# Binder substitutions against a GPW/gp25 family protein

The target is a GPW/gp25 family protein from Zymomonas mobilis.

Target sequence: MTSFDRYTGQSISNDASICQSIGDIITTPVGSRVCRRDYGSLVPELLDQPLSARTQLLLYASTANAVSEWEPRVTLKTVNLTVDTTGKSVLAMQYSYKNQPKTGSLSLSLGNI

Starting minibinder: SSDDEEKEEAKKAIIEIGNELKDYSSAEDAVRKILKAVKKGNPQGAIEAIMELIDSLKDEMPPKEVKKIRKKLMDELIKWIIKKADN

All structures and outcomes here are computed predictions, and none has been checked by experiment.

## The binder's C-terminal loop

The first candidate is N87->Y, and predicted affinity decreases. The binder's terminal asparagine has no steady contact with the target, and the tyrosine version cannot be placed reliably, so the contacts offer no explanation. The starting design remains the template.

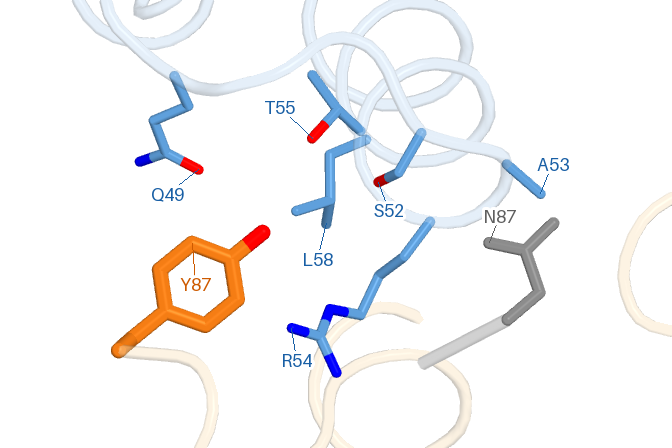
N87->Y overlaid on the earlier pose near target S52, A53 and R54, with the old side chain gray, the new one orange and target residues blue. Throughout, dashed lines are the polar contacts of just the one model drawn; only those that persist from model to model count as bonds in the text.

With K84->L, predicted affinity increases. The loop lysine makes a backbone hydrogen bond to target R54, whereas leucine only grazes target L57, and binder I78 loses its packing on target A61. Removing a positive charge near R54 may help, but the contacts do not clearly account for the gain. This candidate becomes the template.

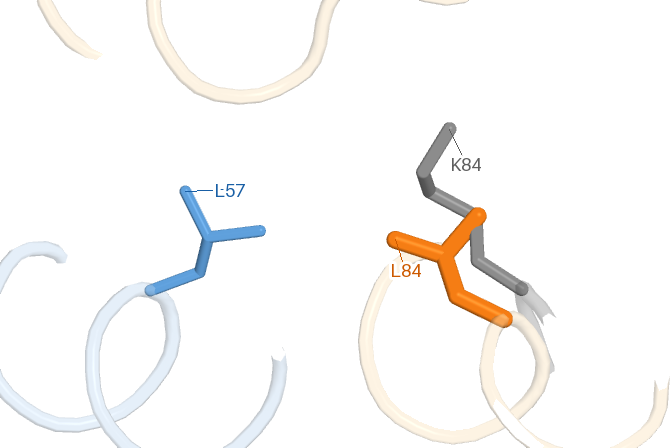
K84->L beside target L57.

## Helices 3 and 4 on the target's helical face

M51->Q, in helix 3, brings a large decrease in predicted affinity. Methionine packs against target A64, while the glutamine candidate has no dependable pose. A polar amide is probably a poor partner for alanine's methyl group.

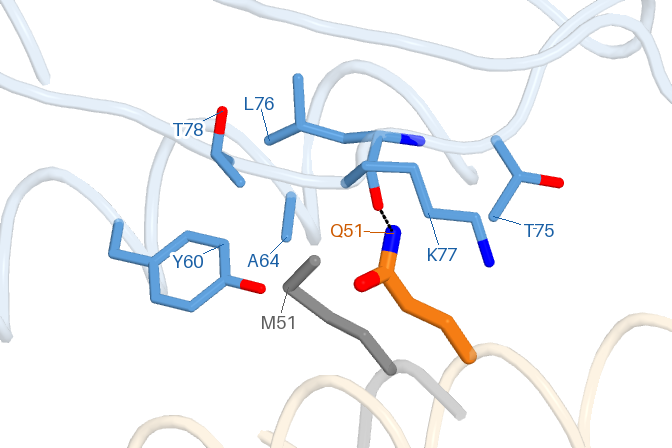
M51->Q with target Y60, A64 and T75 to T78.

Predicted affinity falls sharply with I81->M. The helix 4 isoleucine rests on target L57 and L58, and with methionine the binder's placement becomes uncertain. Both side chains are hydrophobic, which suggests that shape matters against these leucines.

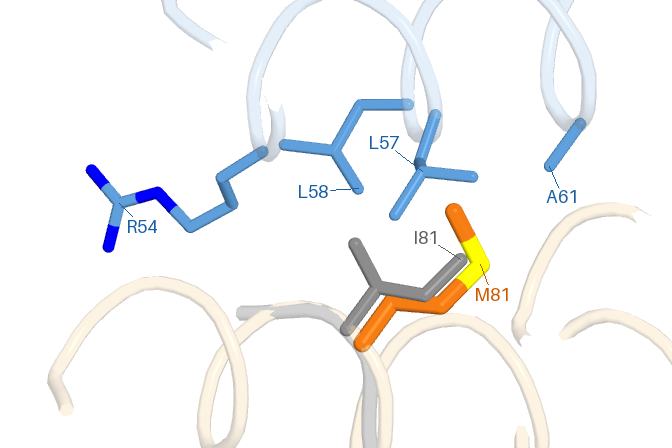
I81->M overlaid on the earlier pose, with target R54, L57, L58 and A61.

For D55->L + I81->A, predicted affinity decreases greatly, and no reliable complex emerges. Leucine cannot reproduce the helix 3 aspartate's hydrogen bond to target T75, and alanine offers target L57 and L58 much less surface than isoleucine does. Either loss could be responsible.

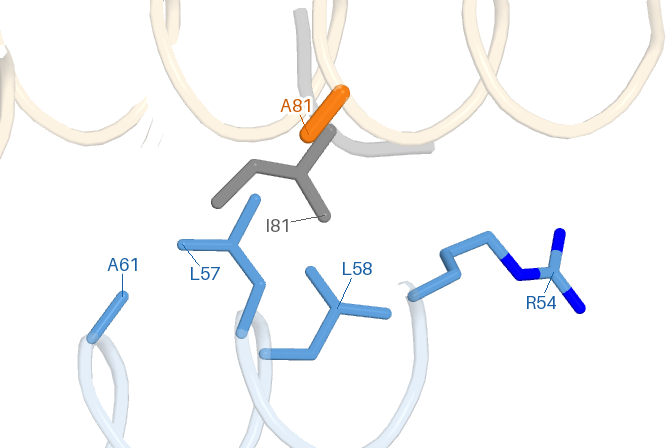
I81->A, from the paired substitution, with target R54, L57, L58 and A61.

Q44->M lowers predicted affinity by a wide margin. Glutamine in helix 3 lies against target Y60. Methionine could in principle also pack on an aromatic ring, but its pose is unresolved and the cause is unclear.

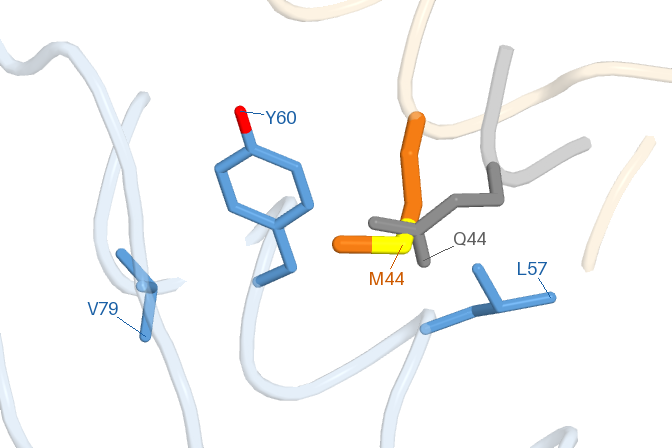
Q44->M near target L57, Y60 and V79.

The candidate R70->L + L84->F shows a steep decrease in predicted affinity and no settled binding mode. In the template, R70 of helix 4 hydrogen-bonds to target N65 and forms a salt bridge with target E69, neither of which a leucine side chain can do. That is a plausible cause, though a bulkier ring at position 84, near target L57, may also contribute.

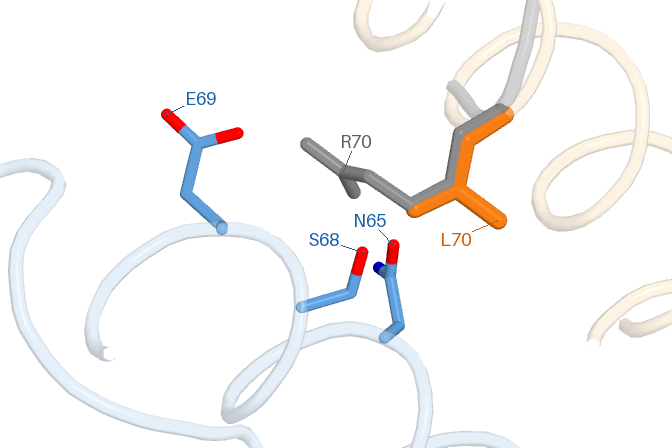
R70->L overlaid on the earlier pose, with target N65, S68 and E69.

With E48->R + K67->E, predicted affinity drops heavily. Binder E48 in helix 3 packs on target Y60, and binder K67 in helix 4 forms a salt bridge with target E69. Both charges are reversed together, and the resulting pose is too uncertain to show what replaces those contacts.

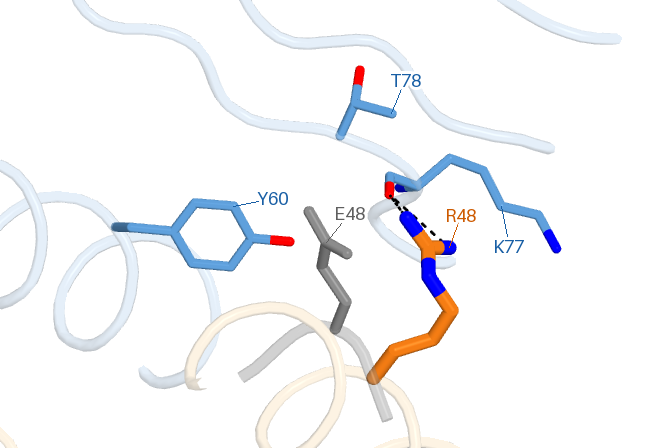
E48->R, from the paired substitution, with target Y60, K77 and T78.

K67->E alone also causes a large decrease in predicted affinity, again without a trustworthy pose. Glutamate would face target E69 with the same charge, probably turning attraction into repulsion. This substitution is enough to explain the previous result, leaving the effect of E48->R unknown.

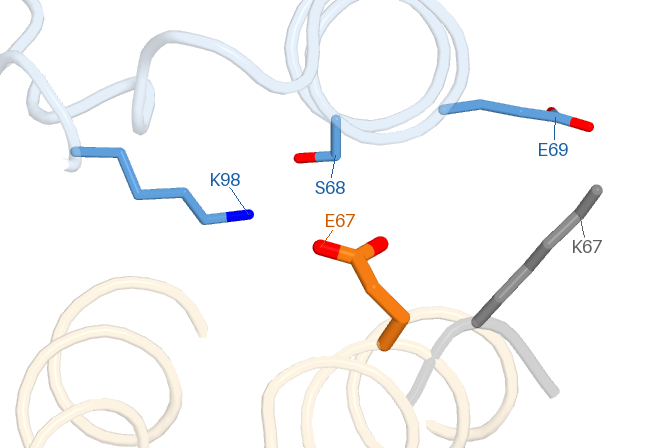
K67->E near target S68, E69 and K98.

Predicted affinity is much lower with I81->L, and the binder's position is poorly defined. Leucine matches isoleucine in size but branches farther from the backbone, so the fit against target L57 and L58 appears sensitive to small differences. The template still carries only K84->L.

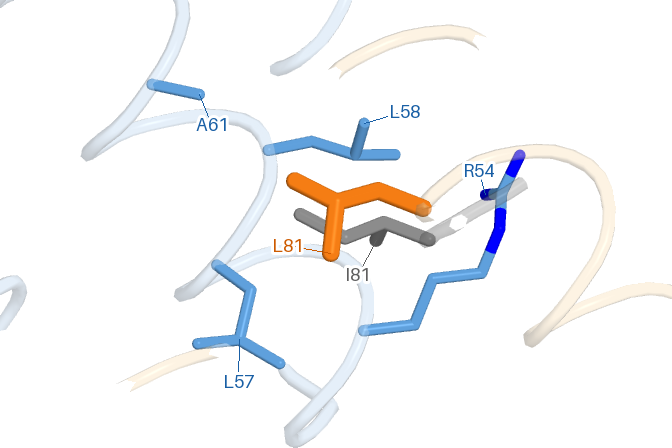
I81->L alone, with target R54, L57, L58 and A61.

Q44->R + I81->L leaves predicted affinity essentially unchanged. Binder R44 keeps the packing on target Y60, adds target L57, and hydrogen-bonds to target N80 and the backbone of target V79. Binder L81 packs on target L57 and L58 as isoleucine does, and binder L84 gains contact with target R54. Since I81->L alone is costly, arginine seems to compensate, perhaps through its hydrogen bonds. The pair is not carried forward.

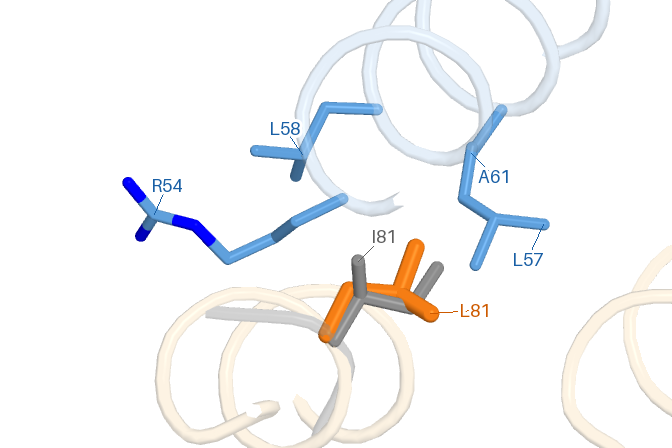
I81->L in the candidate that also carries Q44->R, with target R54, L57, L58 and A61.

## Around the target's R54 and its strand

A85->D makes little difference to predicted affinity. The loop alanine packs on target R54, and aspartate keeps that contact while adding a salt bridge. At a likely exposed loop, the attraction may only repay the cost of taking the charges away from water. The template keeps alanine.

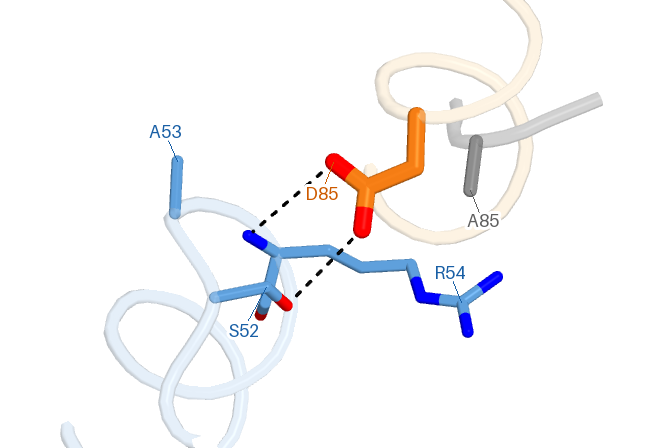
A85->D beside target S52, A53 and R54.

Predicted affinity increases with E48->W + K58->R, both in helix 3. Where glutamate packs on target Y60, tryptophan spreads across target A64 and the strand from L76 to V79. Binder K58 has no steady contact, whereas arginine hydrogen-bonds to the backbone of target S68, although it also approaches the like charge of target K98. Binder P43 loses contact with target L57. The broad aromatic packing and the new hydrogen bond could both help, and their shares cannot be separated. Both substitutions enter the template.

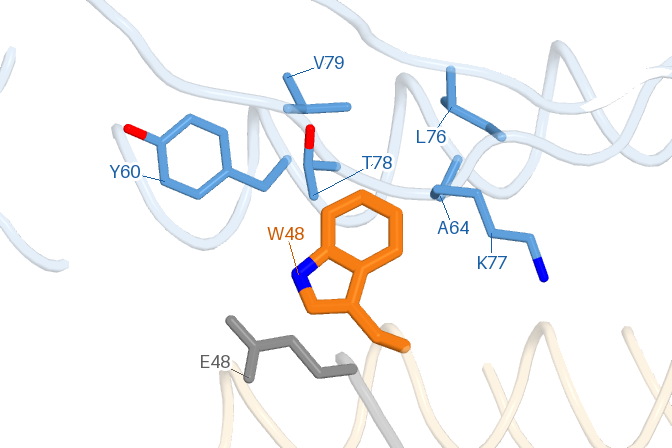
E48->W, from the paired substitution, with target Y60, A64 and L76 to V79.

## Helix 3 and the end of helix 4

On this template, M51->Q again sharply decreases predicted affinity. Methionine's packing on target A64 gives way to an uncertain pose. Binder W48 also touches A64, but apparently cannot make up for a polar residue at position 51.

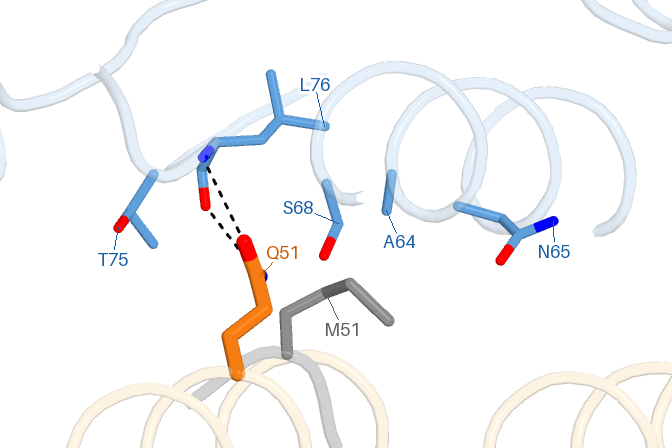
M51->Q with target A64, N65, S68, T75 and L76.

A large decrease in predicted affinity follows I47->S. The helix 3 isoleucine packs on target Y60 and A61, and the serine candidate cannot be placed with confidence. A small, polar side chain probably leaves this nonpolar patch poorly covered.

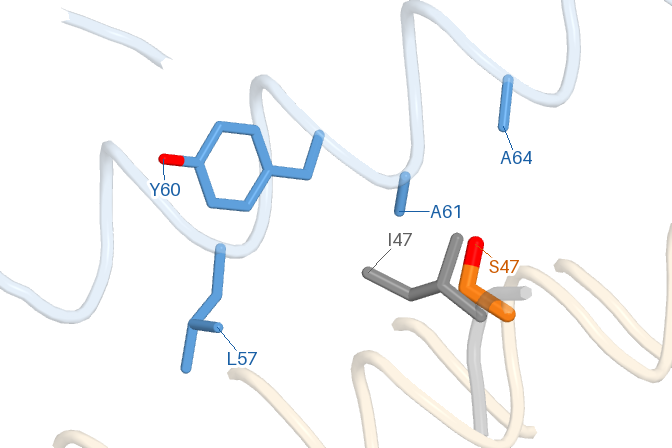
I47->S with target L57, Y60, A61 and A64.

Q44->L decreases predicted affinity substantially. Leucine packs on target L57 and Y60 just as glutamine does in this template, and binder D86 even gains a salt bridge with target R54, so the contacts do not explain the loss. Taken with the methionine and arginine candidates, it suggests that position 44 needs a polar tip as well as packing.

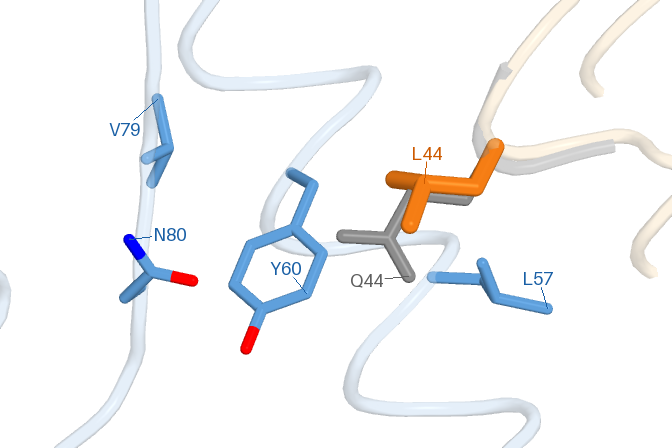
Q44->L with target L57, Y60, V79 and N80.

With I82->R, at the end of helix 4, predicted affinity increases. Isoleucine makes a backbone hydrogen bond to target R54, while arginine instead packs on target L58. Its long aliphatic stem may cover the leucine and leave the charged tip in water, though this exchange of contacts is only a tentative explanation. The candidate becomes the template.

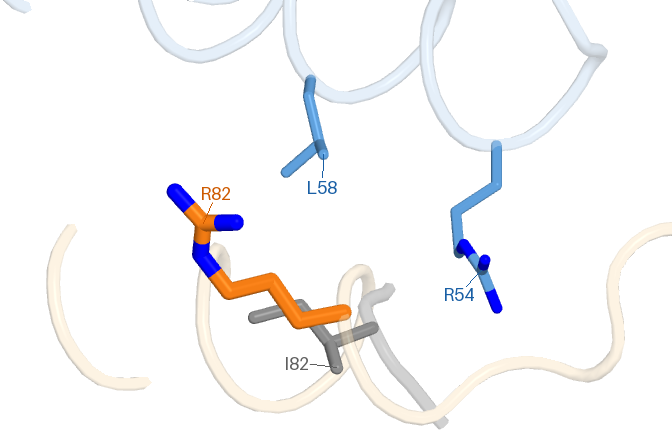
I82->R beside target R54 and L58.

I47->S on the updated template produces another steep fall in predicted affinity. This time a pose is available: serine only brushes target A61 and A64, without isoleucine's packing on target Y60. Binder Q44 also loses contact with target L57, and binder R58 with target K98, suggesting that the bulk at position 47 helps seat the whole helix.

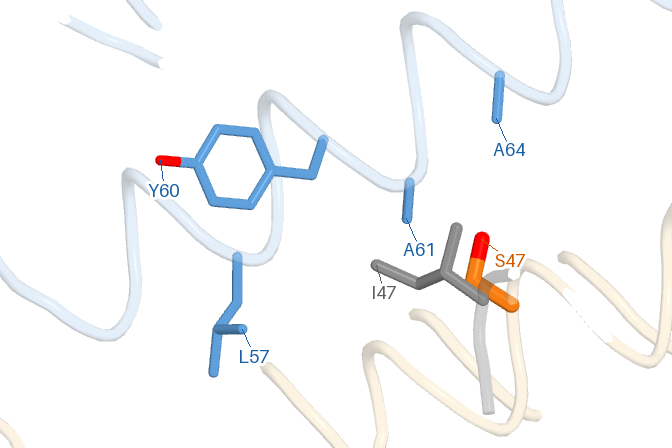
I47->S in the R82 background, with target L57, Y60, A61 and A64.

Predicted affinity decreases with M51->Q here too, though less severely than on earlier templates. Glutamine packs on target A64 as methionine does, so keeping the contact is not enough, and its polarity is the likely cost. Methionine stays.

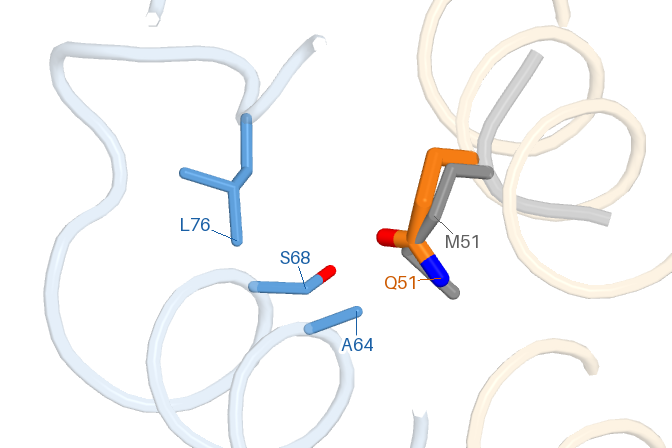
M51->Q in the R82 background, with target A64, S68 and L76.

## The complete interface

The best design carries E48->W + K58->R + I82->R + K84->L. Its predicted affinity is far higher than that of the starting design, and its interface is modelled with confidence.

Final sequence: SSDDEEKEEAKKAIIEIGNELKDYSSAEDAVRKILKAVKKGNPQGAIWAIMELIDSLRDEMPPKEVKKIRKKLMDELIKWIRKLADN

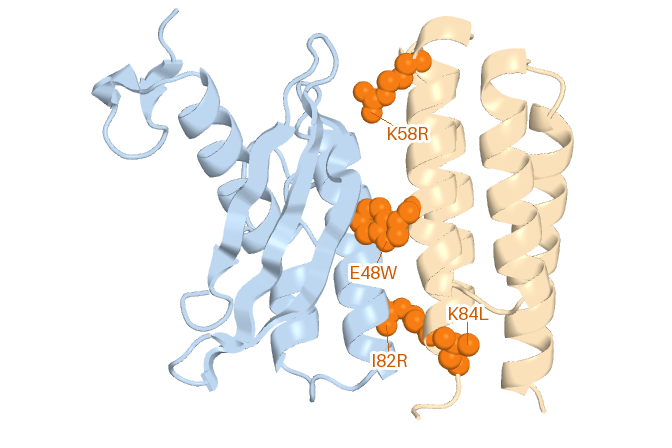
The final complex, with the target pale blue, the binder pale orange and side chains that differ from the start shown as orange spheres.

The predictions favor nonpolar packing along the target's helical face: binder I47 on target Y60 and A61, binder M51 on target A64, and binder I81 on target L57 and L58. Binder M74, never varied, packs on target A61 and N65. Shape matters at position 81, where leucine is tolerated only alongside binder R44. A large aromatic at position 48 reaches the target's strand, and is favored in combination with binder R58.

Around this core, the predictions favor a positive side chain at binder position 67 facing target E69, and a long one with a polar tip at position 44. Binder R70 and D55 keep their polar contacts with target N65, E69 and T75, although neither is varied alone. Near the binder's C-terminus, arginine at 82 and leucine at 84 are preferred, while an extra salt bridge from position 85 to target R54 brings no clear benefit.

The substitutions predicted to be worth avoiding are serine at binder position 47, glutamine at 51, methionine or leucine at 44, methionine or an uncompensated leucine at 81, a negative charge at 67, and tyrosine at 87.